# Nanobody variants against a GATA-type domain-containing protein

The target is a GATA-type domain-containing protein from a Chloroflexota bacterium.

Target sequence: MAFDRPSHVCPVCGYPDLRQPPWRGDSGSFEICSSCGTHFGYEDAAGGDVLARPARYLVLREKWKAAGYPWFSPSRRPPSGWDPIRQLRRITERNRSDED

Starting nanobody, numbered sequentially: EVQLAESGGGLVEPGGSLRLSCAASGRTFSDLSVGWGRQAPGKQRELVATIYYNGRINYVDSVKGRFTISRDNAKNTVYLQMNSLKPEDTAVYYCNAAYHDDDGYASNSWGQGTQVTVSS

Backbone model:
């Protein structure tokens, strides 16, 4: 299944409610994911190497998992019933998206 | 919604130091992740140092060991100590605050900028 709007899904942790896509071309959003704390346009910039971004997301994901899946935002509360493993599974189990 | 006021820029010789300050208002400061971006002419703005609300700090590799970010929550102020300055550090430096608004969506505020010029 393809990703649909209205959400911009965090490519690190699967959090579904980013306000902006992480990148528009070469411009990063500077948004911080409420769930994993990834700072887009900064921690995922890979020195401007767009082809390295997917590998950077995997590194950031493993760090988040190793820290115990912490919820990042100090002001937004996790959704009711938040389960970070289920959240992550939504993007890792989509890795077999159909080719168009 | 968050107002940011930078100060401390100027002209300095290579190897010199400057300290930038940024006063923030409009939201509870201890909930903000605050930092510094810079933009040289003809280049995109880049974040170079951030201190997150939970105390985590990140620097880009080009400034590690030379720049130090700190915050004083009692003064609602973030600082950037810039040592061993190089001509390639020349840019307008912008204070940045990242936070989640009342609807829970991420937001960013940027200051007006302060010029840093490093030239021999």
């Amino acid at each position: 299944m393809a990703f649909d709007r209205p959400s911009h899904v965090c490519p690190v942790c699967g959090y579904p409610d980013l306000r902006q896509p992480p990148w528009r071309g070469d411009s990063g959003s500077f948004e911080i994911c409420s769930s994993c704390g990834t700072h887009f346009g900064y921690e995922d910039a890979a020195g401007g190497d767009v082809l390295a971004r997917p590998a950077r997301y995997l590194v950031l994901r493993e760090k988040w998992k190793a820290a115990g899946y912490p919820w990042f935002s100090p002001s937004r509360r996790p959704p009711s019933g938040w389960d970070p493993i289920r959240q992550l599974r939504r993007i890792t189990e989509r890795n077999r998206s159909d080719e168009d | 919604e968050v107002q940011l006021a930078e100060s401390g820029g100027g002209l300095v010789e290579p190897g010199g130091s400057l300290r930038l300050s940024c006063a923030a208002s409009g939201r509870t400061f201890s909930d903000l992740s605050v930092g510094w971006g810079r933009q040289a002419p003809g280049k995109q703005r880049e974040l170079v140092a951030t201190i997150y609300y939970n105390g985590r700090i990140n620097y880009v590799d080009s400034v590690k060991g030379r720049f130090t970010i700190s915050r004083d929550n009692a003064k609602n102020t973030v600082y950037l100590q810039m040592n061993s300055l190089k001509p390639e550090d020349t840019a307008v430096y912008y204070c940045n605050a990242a936070y989640h608004d009342d609807d829970g969506y991420a937001s960013n505020s940027w200051g007006q900028g302060t010029q840093v010029t490093v030239s021999s």

All structures and binding effects here come from computation rather than measurement.

## Ser33 to Thr

Q: What does changing the binder's Ser33 to Thr in CDR1 do?

A: Computed binding stays about level. Serine only grazes the target's Ile32 and Phe72. Threonine, with its extra methyl group, rests against Ile32, but to no clear benefit. The starting design remains the reference, the best design so far.

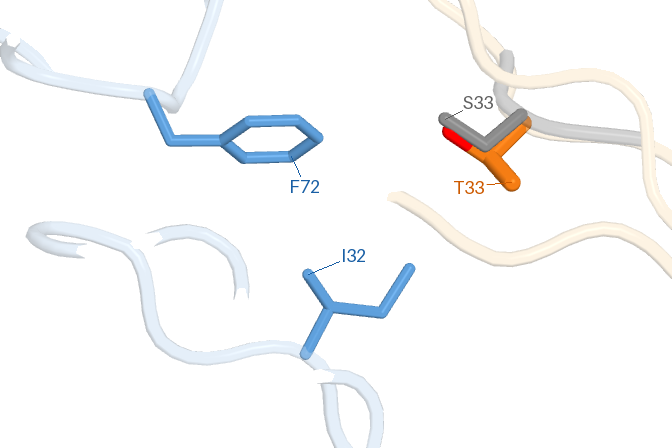
Ser33 to Thr, with the old side chain gray, the new one orange, and target Ile32 and Phe72 blue. These views use one predicted model apiece and draw its polar contacts as dashes; a bond that most other predictions lack is treated as absent in the text.

## Asp103 to Glu

Q: How does Asp103 to Glu, in the binder's CDR3, fare?

A: Predicted affinity is essentially unchanged. Aspartate just brushes the target's Arg76, and the longer glutamate finds no lasting partner.

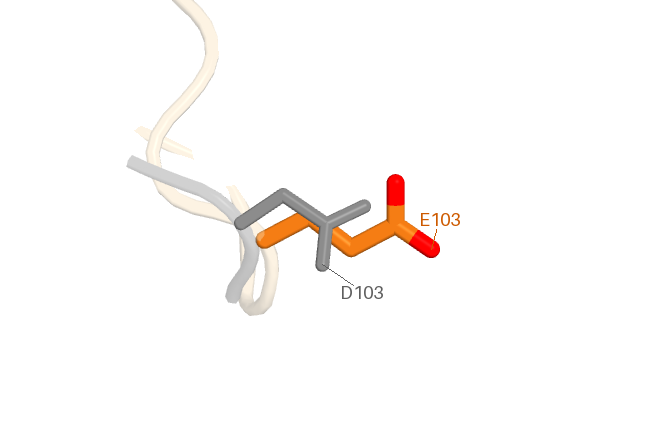
Asp103 to Glu, with no target residue near enough to draw.

## Asn54 to Arg

Q: What happens when the binder's CDR2 takes Asn54 to Arg?

A: The change is predicted to weaken binding. Asparagine lies at the fringe of the target's Phe72, and with arginine the binder cannot be placed reliably. A long, charged side chain may be hard to accommodate beside this aromatic ring.

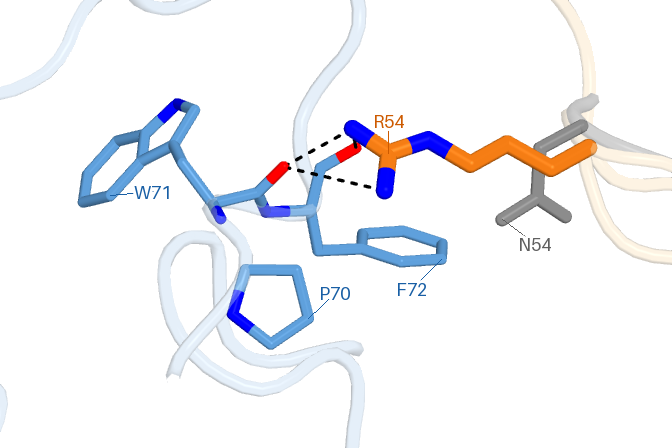
Asn54 to Arg near target Pro70, Trp71 and Phe72.

## Asp103 to Leu

Q: What about a hydrophobic change, Asp103 to Leu, in the binder?

A: Computed binding hardly moves. A faint contact with the target's Arg76 gives way to one with its Ala2. Since glutamate and leucine are both tolerated, this side chain seems to contribute little.

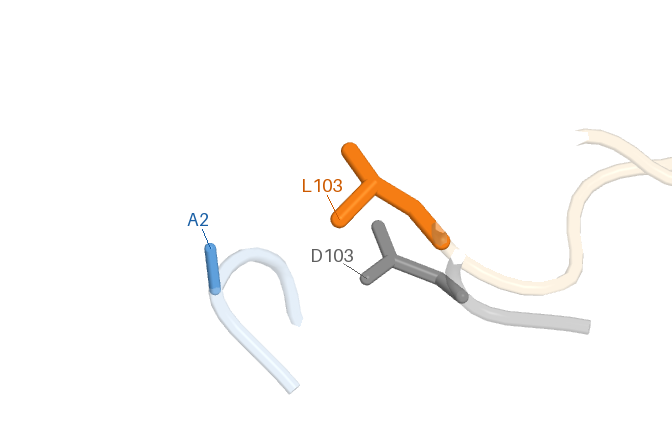
Asp103 to Leu beside target Ala2.

## Asp101 to Gly

Q: Does Asp101 to Gly, which removes a side chain from the binder's CDR3, matter?

A: Predicted affinity is about the same. Neither residue keeps a steady contact with the target, so the aspartate appears dispensable.

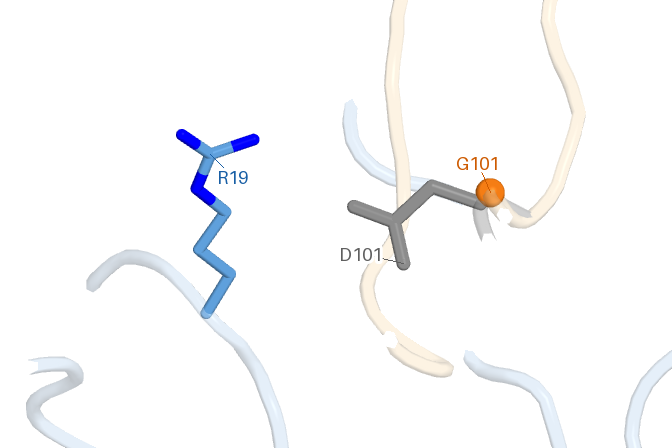
Asp101 to Gly, shown with target Arg19.

## Asp101 to Glu

Q: And the binder's Asp101 to Glu, which lengthens the acidic side chain?

A: Computed binding goes up, and this variant becomes the reference. Glutamate makes no persistent target contact either, but the neighboring binder residue His100 now presses against the target's Ile32 and Phe72. The benefit may be indirect, through the shape of the loop, though the contacts do not show how.

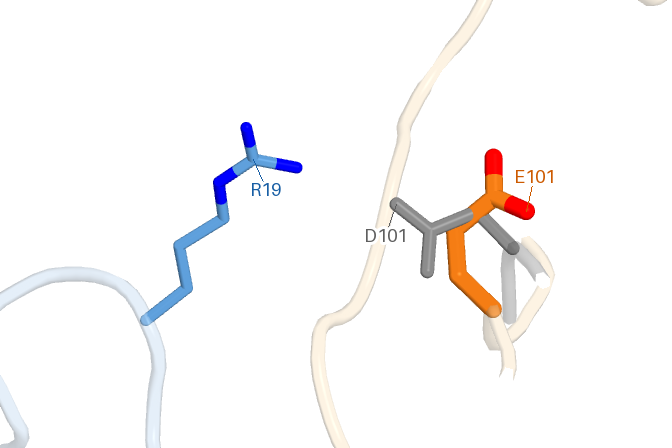
Asp101 to Glu, shown with target Arg19.

## Tyr53 to Leu

Q: What follows from Tyr53 to Leu in the binder's CDR2?

A: Predicted affinity is far lower. Tyrosine hydrogen-bonds to the backbone of the target's Phe72 and lies against Phe72, Ser73 and Pro74. The leucine variant has no dependable binding arrangement. Hydrophobicity alone probably cannot replace a flat ring with a hydroxyl, though their separate contributions are unknown.

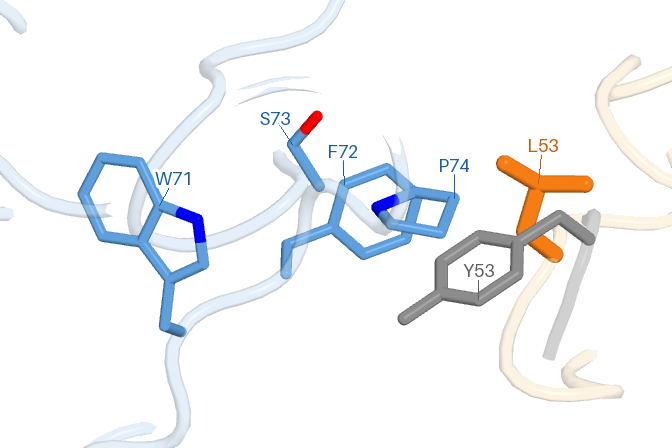
Tyr53 to Leu beside target Trp71, Phe72, Ser73 and Pro74.

## His100 to Ser

Q: How does the complex respond to His100 to Ser in the binder's CDR3?

A: This is predicted to destabilize the complex. Histidine nestles among the target's Ile32, Ser34, Phe72, Ser73 and Arg76, hydrogen-bonding to Ser34, Ser73 and the Ile32 backbone, and through its own backbone to Ser75. Serine only hydrogen-bonds to Ser75, and the binder's Asp31 also loses touch with target Pro74. Serine is likely too small to bridge these two target segments.

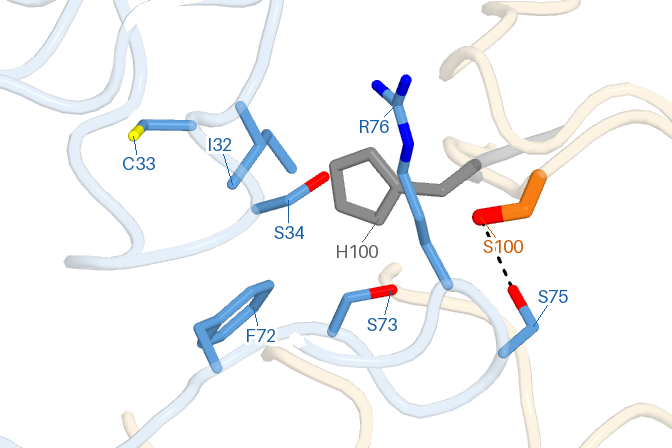
His100 to Ser among target Ile32, Cys33, Ser34, Phe72, Ser73, Ser75 and Arg76.

## Tyr105 to Phe

Q: What is the effect of Tyr105 to Phe in the binder's CDR3?

A: Computed binding holds steady. Either ring sits against the target's Arg19, as aromatics often do with arginine, which suggests that the hydroxyl is optional.

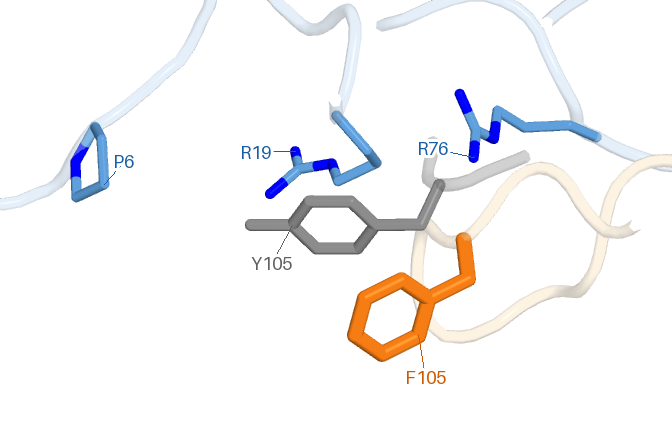
Tyr105 to Phe near target Pro6, Arg19 and Arg76.

## Tyr52 to Asp

Q: What does Tyr52 to Asp do in the binder's CDR2?

A: Computed binding goes down sharply. Tyrosine fits against the target's Ile32, His39 and Phe72 and hydrogen-bonds to His39. With aspartate, the binder's placement becomes uncertain. A short, charged group is probably a poor match for this largely nonpolar patch.

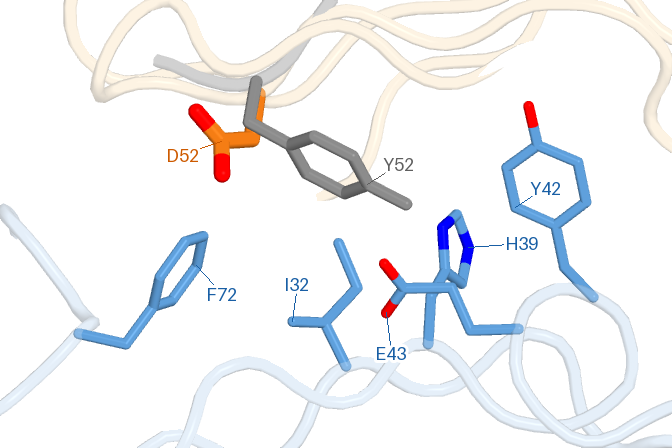
Tyr52 to Asp, overlaid on the reference pose, with target Ile32, His39, Tyr42, Glu43 and Phe72.

## Ser33 to Asn

Q: How does Ser33 to Asn play out in the binder's CDR1?

A: It is predicted to strengthen binding, and the new reference carries Asn33 along with Glu101. Asparagine settles against the target's Ile32 and Phe72, which serine only skims. Threonine rested on Ile32 alone, so the extra reach may be what helps, although threonine was tested before Glu101 was present.

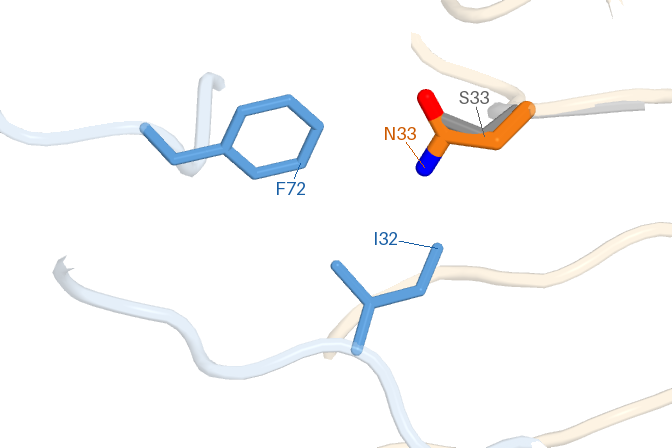
Ser33 to Asn beside target Ile32 and Phe72.

## Gly104 to Ser

Q: What comes of Gly104 to Ser in the binder's CDR3?

A: Predicted affinity is lower. Glycine's backbone hydrogen-bonds to the target's Arg76, whereas serine loses that bond and only brushes target Arg19 and Glu31.

The binder also shifts. Its Leu47 gains contact with target Gly41, and its Ala49 and Thr50 gain hydrogen bonds to Tyr42, but its CDR1 loses contact with target Ile32, Phe72 and Pro74. The loop may need glycine's small size or backbone freedom.

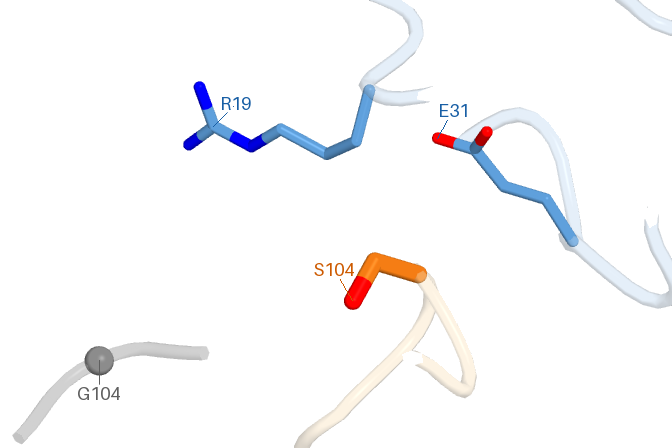
Gly104 to Ser near target Arg19 and Glu31, with the old binder overlaid on the new pose.

## Gly104 to Arg

Q: And Gly104 to Arg at the same binder position?

A: The change is predicted to destabilize the complex severely. No reliable pose emerges to preserve the backbone bond to the target's Arg76. As with serine, a side chain seems unwelcome here, and positive charge near target Arg19 and Arg76 may add repulsion.

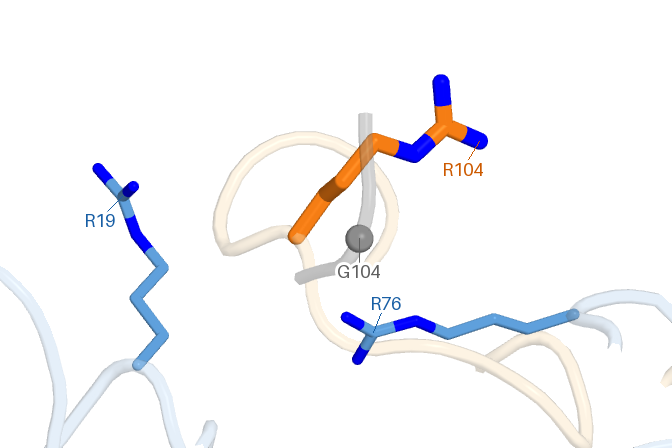
Gly104 to Arg, overlaid on the reference pose, with target Arg19 and Arg76.

## Asp31 to Glu

Q: Does Asp31 to Glu in the binder's CDR1 make a difference?

A: Predicted affinity is much as before. Both acids lean on the target's Pro74, and the added length brings no new partner.

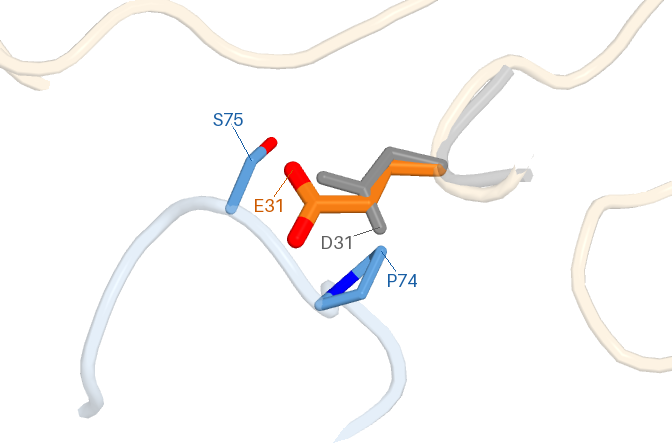
Asp31 to Glu beside target Pro74 and Ser75.

## Thr50 to Arg

Q: What results from Thr50 to Arg in the binder's CDR2?

A: Computed binding goes down steeply. Threonine sits against the target's Tyr42 and bonds to it through its own backbone, while arginine only grazes His39 and Tyr42.

The pose moves, bringing the binder's Asn54 onto target Phe72 but pulling its Asn33 off Phe72 and its Leu47 off Phe30 and His39. Arginine is probably too bulky for this spot.

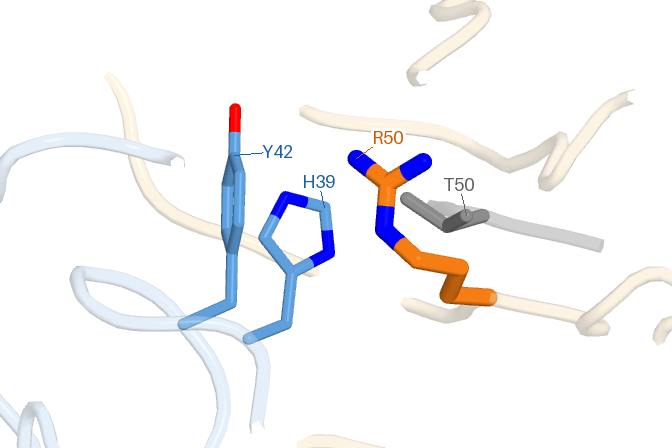
Thr50 to Arg beside target His39 and Tyr42.

## Asn58 to Arg

Q: What happens with Asn58 to Arg in the binder's CDR2?

A: This is predicted to stabilize the complex, and the variant becomes the reference. Arginine gives up asparagine's backbone hydrogen bond to the target's Tyr42, but stays against that residue and forms a salt bridge with target Glu43. The binder's Arg56 loses its own bridge to Glu43 and its bond to the target's Gly37 backbone, and binder Asp31 leaves Pro74.

Meanwhile, the framework engages further: binder Arg45 meets target Phe30, Leu47 meets Gly41, and the Ala49 backbone bonds to Tyr42. Because the salt bridge merely changes hands, the gain may owe something to this closer fit.

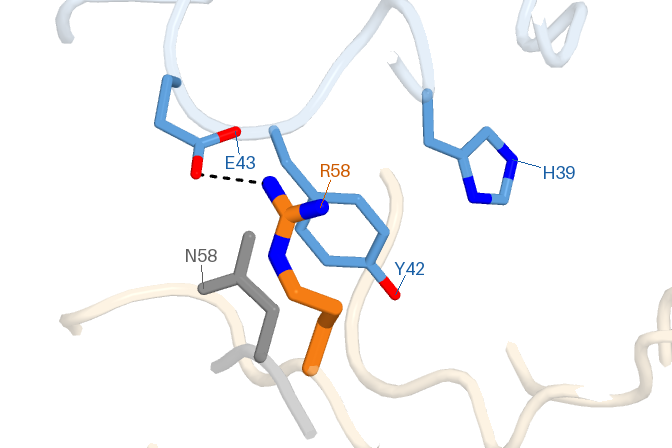
Asn58 to Arg beside target His39, Tyr42 and Glu43.

## The final design

The best design combines Ser33 to Asn, Asn58 to Arg and Asp101 to Glu. Its predicted affinity is far higher than the starting nanobody's, and its interface is modelled with confidence.

Final sequence: EVQLAESGGGLVEPGGSLRLSCAASGRTFSDLNVGWGRQAPGKQRELVATIYYNGRIRYVDSVKGRFTISRDNAKNTVYLQMNSLKPEDTAVYYCNAAYHEDDGYASNSWGQGTQVTVSS

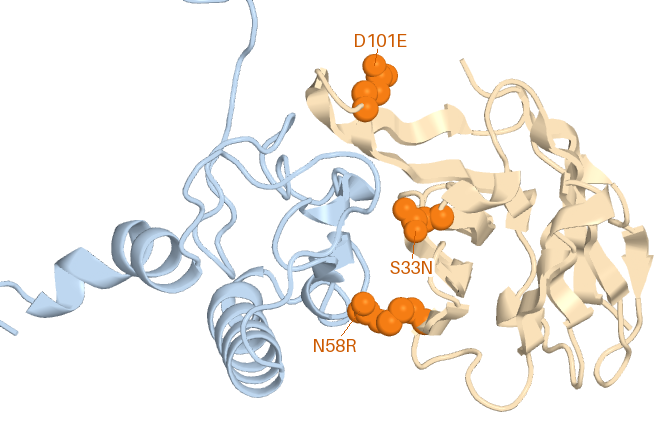
The final complex, with the target pale blue, the binder pale orange and the changed side chains as orange spheres.

## What this target wants

The predictions favor covering the target's Ile32, His39 and Phe72 to Pro74 with rings that also hydrogen-bond: the binder's Tyr52, Tyr53 and His100. Asparagine at binder position 33 adds to this patch, retaining its Ile32 contact in the final design, and glutamate at 101 seems to help indirectly.

Around target Tyr42, they favor a compact threonine at binder position 50 and an arginine at 58 that reaches target Glu43. The framework's Arg45, Leu47 and Trp110 cover target Phe30, though none was varied. Near target Arg76 and Arg19, the binder does best with glycine at 104 and either tyrosine or phenylalanine at 105. Binder positions 31 and 103 tolerate the changes tried.

The predictions argue against swapping the rings at binder positions 52, 53 and 100 for smaller residues, adding a side chain at 104, or placing arginine at 50 or 54.